# Fitting a nanobody to a charged, partly greasy helix

Exposed helices pose a chemical problem: charged and polar side chains alternate with hydrophobic ones, so a binder must cover the greasy patches without stranding a charge away from water. Our target, an antibiotic biosynthesis monooxygenase from an unclassified Shewanella, offers such a surface, and the binder is a nanobody.

Target sequence: MNKVTLTGYILVPEAELKAVIEALKVHSQLTKQEPGCLSFSVTQDASNPFKFYVSETFKNQQAFDHHQQRTSHSNWALVSKNVSRHYQFNSLIKD

Starting nanobody: QVQLQESGGGLVQAGGSLRLSCVASGRGANIDTIVWFRQAPGKERKFVAAITGSSAFYAESVKGRFTISRDNAKNTVHLQMNSLKPEDTAVYYCHSMDWSTWDDYWGKGTQVTVSS

A model of the two together, with the target as the first chain:
Amino acid sequence: MNKVTLTGYILVPEAELKAVIEALKVHSQLTKQEPGCLSFSVTQDASNPFKFYVSETFKNQQAFDHHQQRTSHSNWALVSKNVSRHYQFNSLIKD
Amino acid sequence: QVQLQESGGGLVQAGGSLRLSCVASGRGANIDTIVWFRQAPGKERKFVAAITGSSAFYAESVKGRFTISRDNAKNTVHLQMNSLKPEDTAVYYCHSMDWSTWDDYWGKGTQVTVSS
């Protein structure tokens, strides 16, 4: 019921594009297979090859926290350390 | 529609080696990225190794012991597992995803059992 949605985009340094794309493919597959990941998509901008739109939805806050923990210790974290992130978090928390 | 089939699992003593294969078949099967996961009883599936394009990635627990490689002519990815340990015991799955449709493809898994 309390789904967590992350939407936005990342900007990838030009010198790191190839490495980031390759790591992002693996990161996406790992994320889609996490318990509680309801959806995950990454789309390269049609005009700016260094910009990628990101949309993720998790079953609840616990699933999102587990995702953040796994990600922070992954190869993705290392490869993407210089990527800038421009995210909005939408949580449907009912009081 | 792509189909994945693992092979090469079995029973091996600690310190031994196994070579797993993941064969992709089906019309238009051109697999860019293959990820090996493993799952021990009662545990979550865990990342083992991945190959995408010419780049290989490894979980810390298998670095230096496992090697992933690709034979594009046969649409096959191999996982060479050396210096096996009892904690490597699991069902090993290969997984791929079509990046244009986001469809997931899984093999049925192959059991690896490492005895001490």
């Amino acid at each position: 019921m309390n789904k967590v949605t992350l939407t936005g985009y990342i900007l990838v340094p030009e010198a790191e594009l190839k490495a980031v794309i390759e790591a992002l493919k693996v990161h996406s597959q790992l994320t889609k297979q996490e318990p509680g990941c309801l959806s995950f998509s990454v789309t390269q901008d049609a005009s700016n090859p260094f910009k990628f739109y990101v949309s993720e939805t998790f079953k609840n806050q616990q699933a999102f926290d587990h995702h953040q923990q796994r990600t922070s210790h992954s190869n993705w974290a290392l490869v993407s350390k210089n990527v800038s992130r421009h995210y909005q978090f939408n949580s449907l928390i009912k009081d | 529609q792509v189909q994945l089939q693992e092979s090469g699992g079995g029973l091996v003593q600690a310190g031994g080696s196994l070579r797993l294969s993941c064969v992709a078949s089906g019309r238009g099967a051109n697999i860019d990225t293959i990820v090996w996961f493993r799952q021990a009883p009662g545990k979550e599936r865990k990342f083992v190794a991945a190959i995408t394009g010419s780049s290989a990635f490894y979980a810390e627990s298998v670095k230096g012991r496992f090697t992933i490689s690709r034979d594009n002519a046969k649409n096959t990815v191999h996982l060479q597992m050396n210096s096996l340990k009892p904690e490597d015991t699991a069902v090993y799955y290969c997984h791929s995803m079509d990046w244009s449709t986001w469809d997931d493809y899984w093999g049925k898994g192959t059991q690896v059992t490492v005895s001490s």

Every structure and outcome here is computed, and nothing was measured. Numbering runs sequentially along each chain, with no antibody scheme. Target residues are labeled as such, and all others belong to the nanobody.

Initially, CDR2 lies over target E22 and V26, CDR1 meets target K25 and Q29, and framework aromatics cover target L30 and Q33. CDR3 spans the helix and reaches the target's F40–V42 strand. Each design is built on and compared with the reference, the best design so far.

## CDR1 and CDR2 along the helix

Here's my read on D32Y, T33K and S55V: probably a loss in predicted affinity. No reliable pose emerges. The substitutions remove D32's salt bridge to target K25, put a positive charge near that lysine, and delete the hydroxyl that hydrogen-bonds to target E22. Any of these could be responsible.

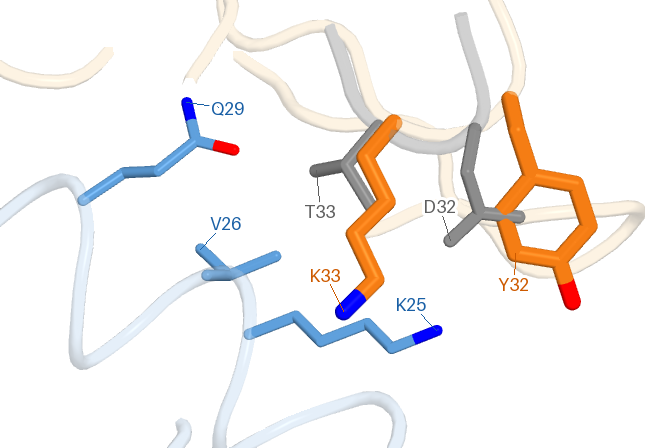
T33K and D32Y overlaid on the earlier pose near target K25, V26 and Q29, with old side chains gray, new ones orange and target residues blue. Each close-up shows one of several predicted models, with close polar atoms joined by dashes; some don't hold up in repeat predictions, and the text doesn't count them.

In simulations, the V35L, T52V and F57Y variant is predicted to bind less favorably than the reference, and its placement is uncertain. V35 rests on target Q29, T52 on target E22 and V26, and F57 on target A23, V26 and N75. Added bulk or altered polarity may disturb this fit.

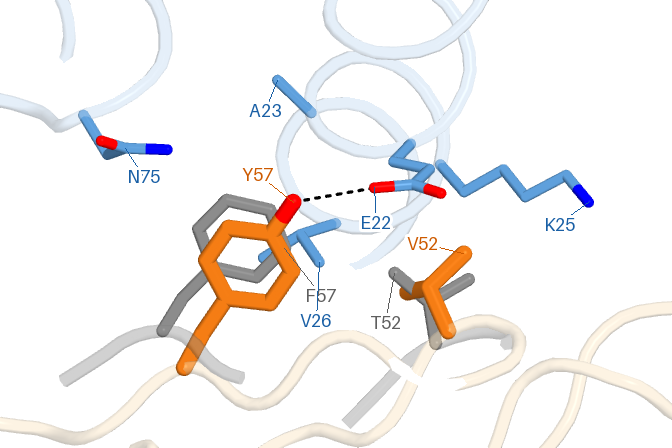
F57Y and T52V beside target E22, A23, K25, V26 and N75.

Binding strength for A50V seems lower in the model, which finds no convincing pose. A50 sits against target V26. Since this substitution comes alone, it suggests there is little room for a branched side chain, even a hydrophobic one.

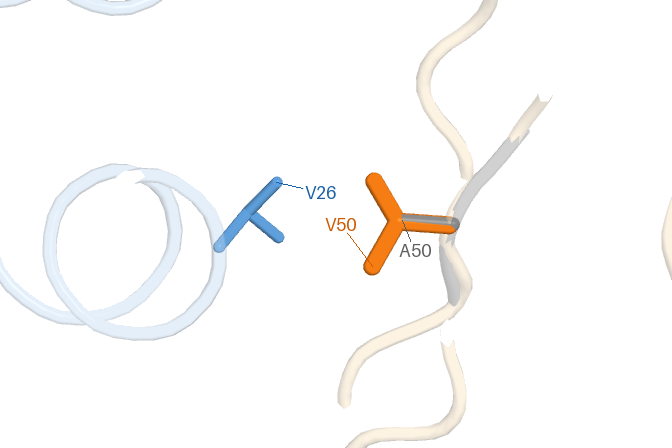
A50V overlaid on the earlier pose beside target V26.

For T52I, Y58F and D104N, we'd expect weaker binding, and no dependable complex forms. Isoleucine adds bulk by target E22 and V26, while asparagine gives up the salt bridge to target K32. Y58 only grazes target N75, so the other two are likelier suspects.

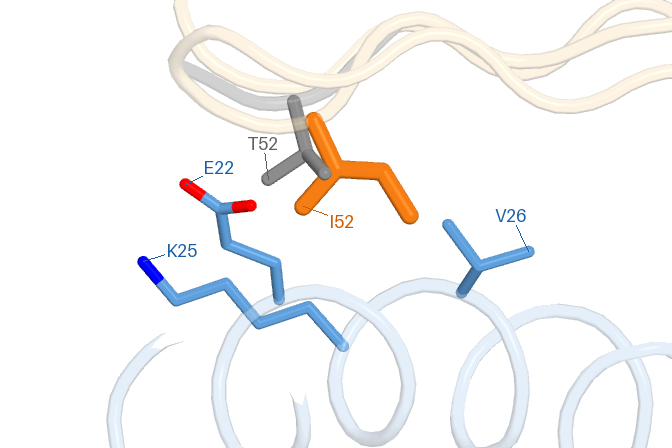
T52I overlaid on the earlier pose near target E22, K25 and V26.

## CDR3 and the aromatic contacts

The computed call for D32E, H95T and M97E is a loss, with the pose unresolved. H95 hydrogen-bonds to target Q29, which shorter threonine may not reach. M97 lies across target S28, Q29 and K32, where a partly buried glutamate could be costly despite the nearby lysine.

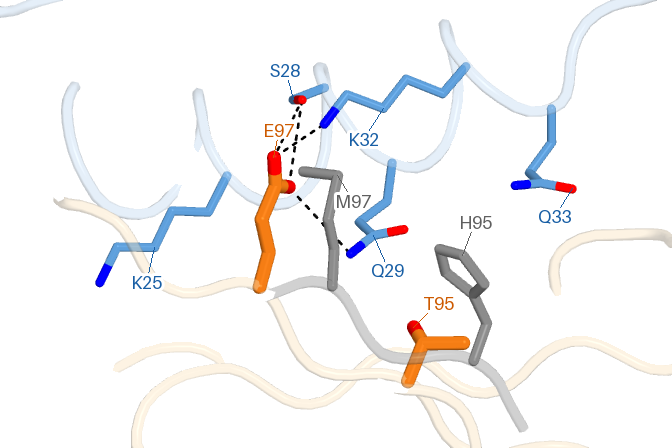
M97E and H95T near target K25, S28, Q29, K32 and Q33.

The complex bearing D32E, W99Y and D104L is predicted to be looser, with no trustworthy geometry. Leucine cannot pair with target K32, glutamate lengthens the partner of target K25, and tyrosine offers less surface than W99 spreads over target L24, K25 and S28.

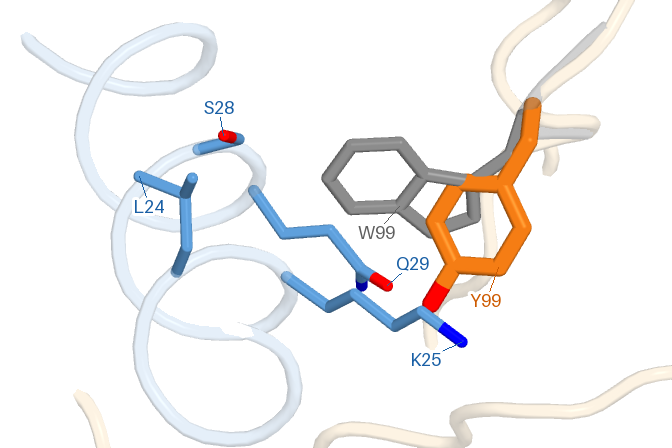
W99Y overlaid on the earlier pose near target L24, K25, S28 and Q29.

My read on D32N, S55A and F57I is a predicted drop in affinity. The nanobody finds no settled position. It lacks the charge facing target K25, the hydroxyl facing target E22 and the ring over target V26, and these costs cannot be separated.

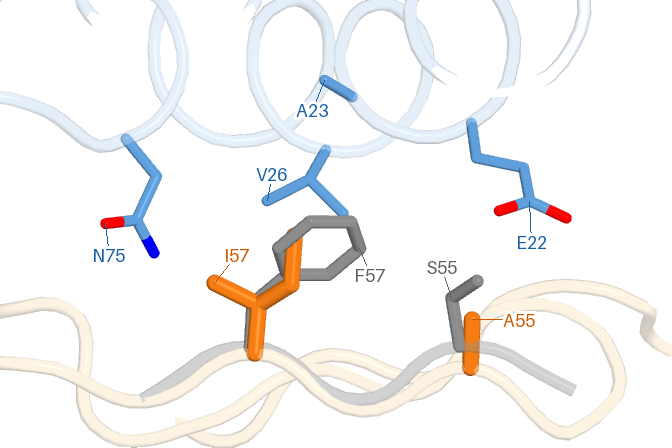
F57I and S55A overlaid on the earlier pose near target E22, A23, V26 and N75.

With T52I, S55A and W102F, the nanobody is predicted to bind less favorably, and it docks unreliably. The CDR2 substitutions strip hydroxyls from beside target E22. Phenylalanine shrinks a ring that touches target S28, K32 and F40–V42, though this design cannot tell us whether that matters.

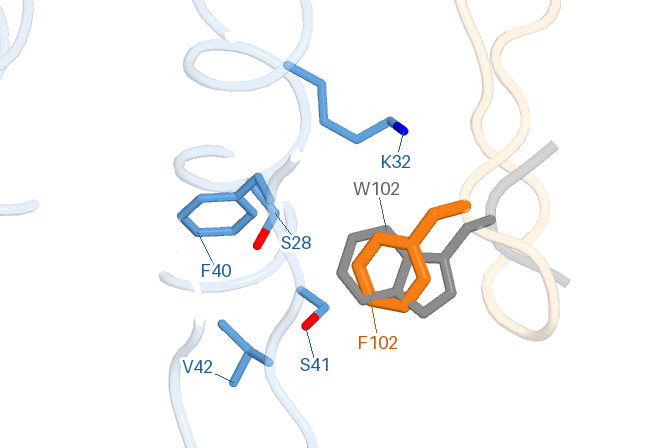
W102F overlaid on the earlier pose near target S28, K32, F40, S41 and V42.

Predicted binding strength for F57S, W99F and W102F seems lower, again without a credible pose. Aromatic side chains shrink over target V26, target L24 and the strand all at once, which may remove too much packing surface.

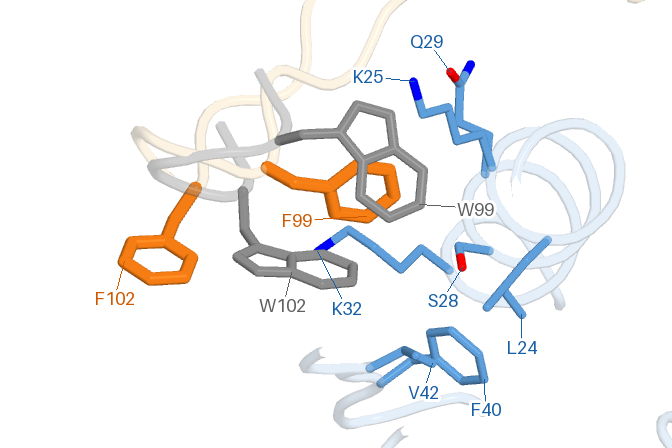
W102F and W99F near target L24, K25, S28, Q29, K32, F40 and V42.

## The CDR2 tip and its surroundings

For S54D, we'd expect binding on par with the reference. Serine makes no lasting target contact, and aspartate only brushes target E22. The new charge finds no partner, and the starting design remains the reference.

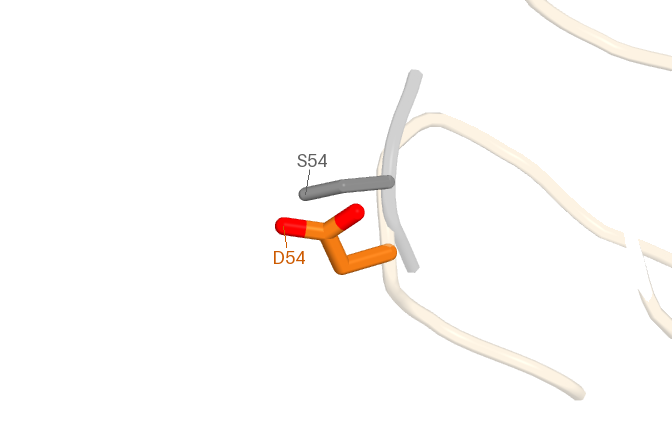
S54D, with no target residue close enough to draw.

The computed call for S54D, A56T and D104E is a large gain, and this becomes the reference. D54 now forms a salt bridge with target K18 and a backbone-mediated hydrogen bond with target E22, despite sitting near that residue's like charge. E104 lies against target K32 in place of the earlier salt bridge, while T56 makes no steady contact.

Nearby, T52 gains a hydrogen bond to the backbone of target E22, S55 packs against that glutamate, and F57 reaches target V79. Because S54D alone changed little, A56T, D104E or both seem to be needed, perhaps to seat CDR2 more closely.

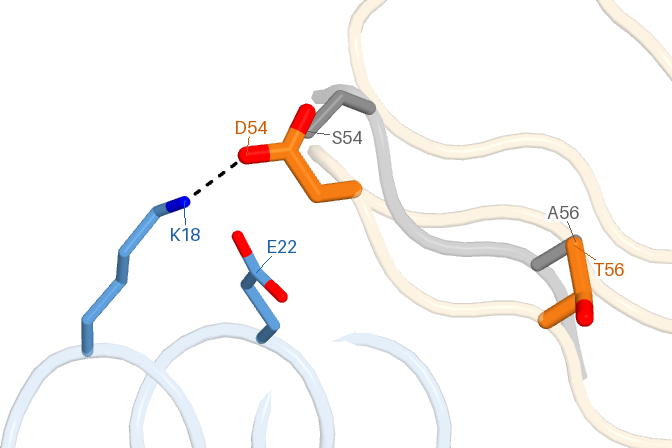
S54D and A56T near target K18 and E22.

The modelled complex bearing I34M is likely looser. Neither side chain at this CDR1 position steadily touches the target, yet T52 loses its new hydrogen bond and F57 leaves target V79. The substitution may shift the loops from within the nanobody.

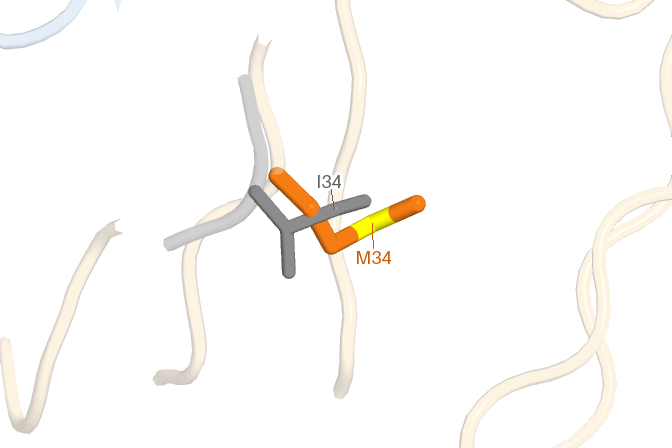
I34M, with no target residue close enough to draw.

My read on G53V, F57L and E104D is a large predicted loss, with no reliable pose. Valine restricts the backbone at a glycine skimming target E22. Leucine replaces the ring spanning target A23, V26, N75 and V79, and aspartate shortens the reach toward target K32.

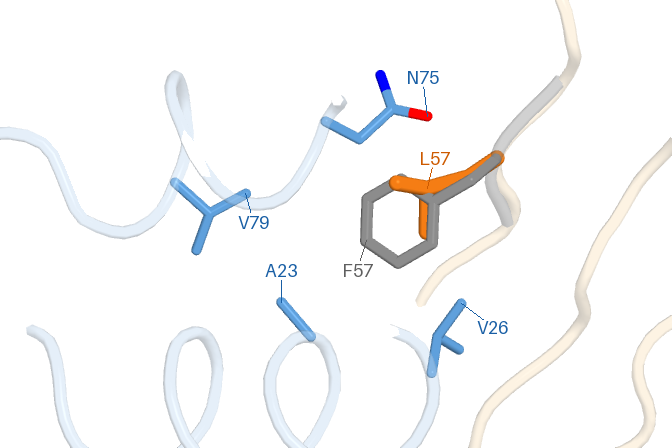
F57L overlaid on the earlier pose near target A23, V26, N75 and V79.

## From the strand back along the helix

In simulations, W102F alone is predicted to bind more favorably, and it is carried forward. Phenylalanine keeps the packing on target S41 and V42, gives up that on target S28, K32 and F40, and gains a backbone-mediated hydrogen bond with target K32. The smaller ring may let CDR3 settle better. Its earlier losses therefore probably reflect the accompanying substitutions or the older background.

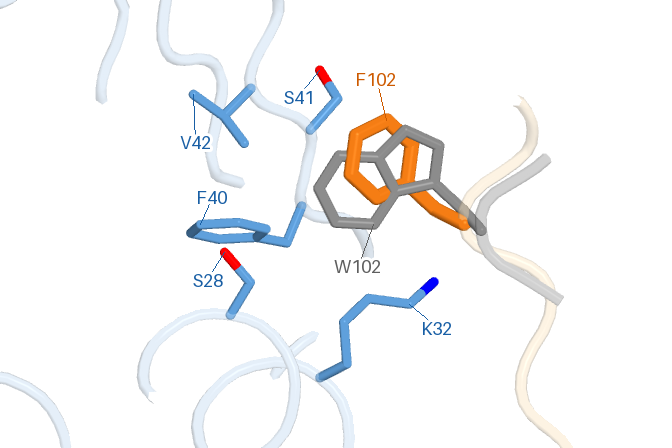
W102F near target S28, K32, F40, S41 and V42.

Modelled binding for D32N, D54R and E104D seems far weaker, and the nanobody adopts a different pose. The original salt bridges to target K25 and K18 vanish. N32 instead hydrogen-bonds to the backbone of target A46, R54 has no steady partner, and D104 pairs with target K25, close to the like charge of target E22. Losing the acids at 32 and 54 plausibly lets the binder move.

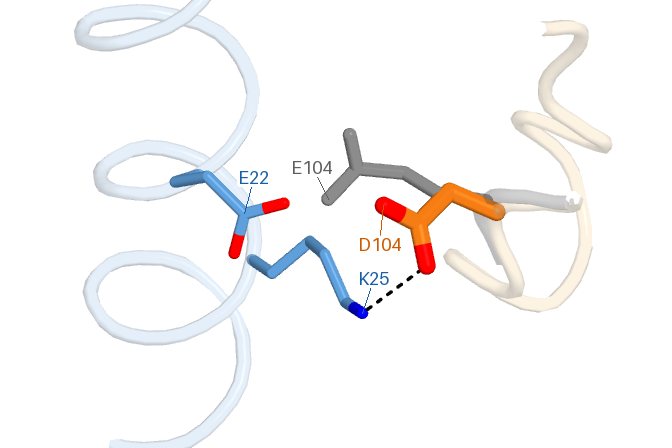
E104D near target E22 and K25, with the old binder laid onto the new pose.

For A50S, Y58W and H95L, we'd expect far weaker binding, and the pose is uncertain. Leucine cannot make histidine's side-chain hydrogen bond to target Q29. Serine brings a polar group against target V26, and tryptophan adds bulk near target N75.

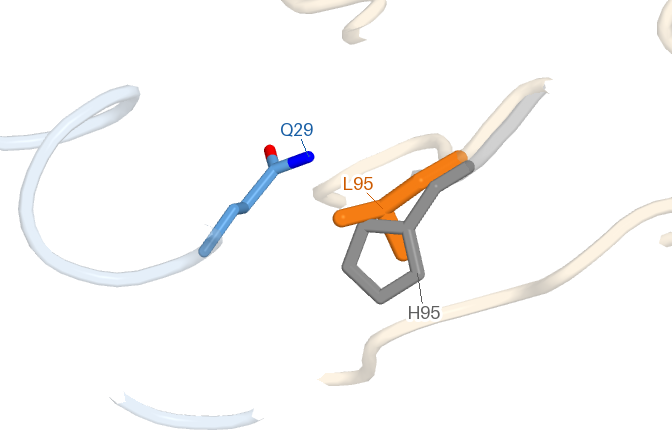
H95L overlaid on the earlier pose beside target Q29.

The computed call for T52A, S100Q and D103E is a gain, giving a new reference. A52 still touches target E22 but loses threonine's hydrogen bond and its contact with target V26, while F57 leaves target V79. Positions 100 and 103 have no steady target contact before or after. The contacts do not explain this improvement.

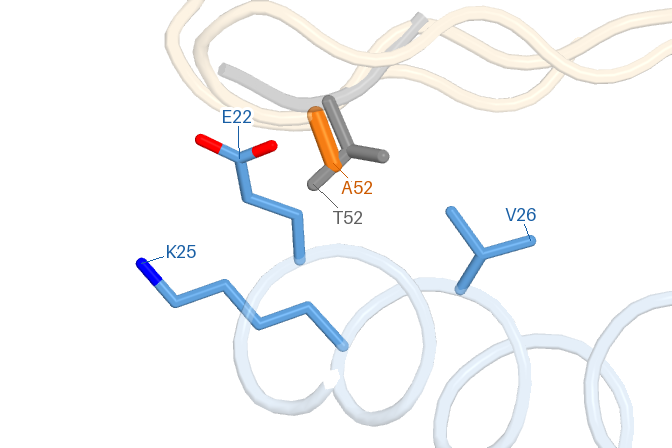
T52A near target E22, K25 and V26.

The complex bearing D32E, D54R and E104Y is predicted to be much looser, with no dependable pose. Arginine puts a positive charge where aspartate paired with target K18, a plausible source of repulsion. The side chains facing target K25 and K32 also grow, so the blame cannot be assigned.

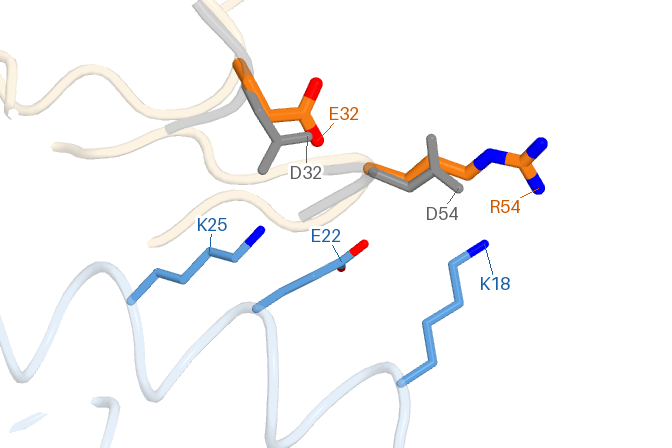
D54R and D32E near target K18, E22 and K25.

## What this target wants

The best design carries T52A, S54D, A56T, S100Q, W102F, D103E and D104E. It is predicted to bind far better than the starting nanobody, with a confidently modelled interface.

Final nanobody: QVQLQESGGGLVQAGGSLRLSCVASGRGANIDTIVWFRQAPGKERKFVAAIAGDSTFYAESVKGRFTISRDNAKNTVHLQMNSLKPEDTAVYYCHSMDWQTFEEYWGKGTQVTVSS

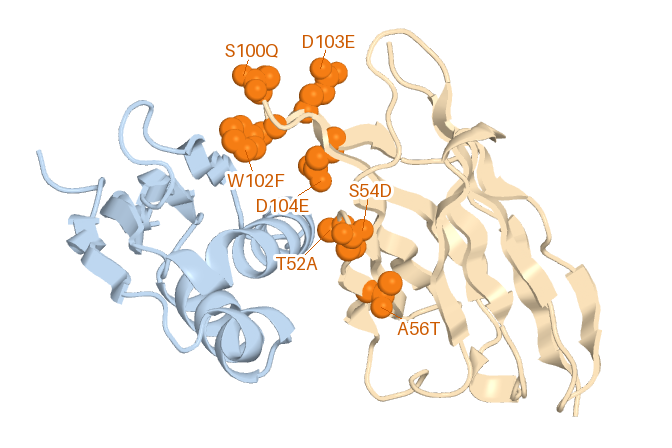
The final complex, with the target pale blue, the binder pale orange and side chains that differ from the start shown as orange spheres.

The predictions favor acids facing the target's lysines: D32 at target K25, D54 at target K18 and E104 against target K32. They retain hydrogen-bonding side chains for the polar positions, with S55 at target E22 and H95 at target Q29.

Packing comes from small A50 and aromatic F57 over target V26, M97 and W99 along the helix, and F102 on the strand. V35 and framework residues F37, F47 and W106 cover the target's Q29–Q33 end.

The clearest predicted preferences, each isolated by a single substitution, are phenylalanine over tryptophan at 102, alanine over valine at 50 and isoleucine over methionine at 34. The predictions also argue against arginine at 54, valine or isoleucine at 52, and replacing D32, S55, F57, H95 or W99. Those warnings are less certain, because each comes from designs with several substitutions.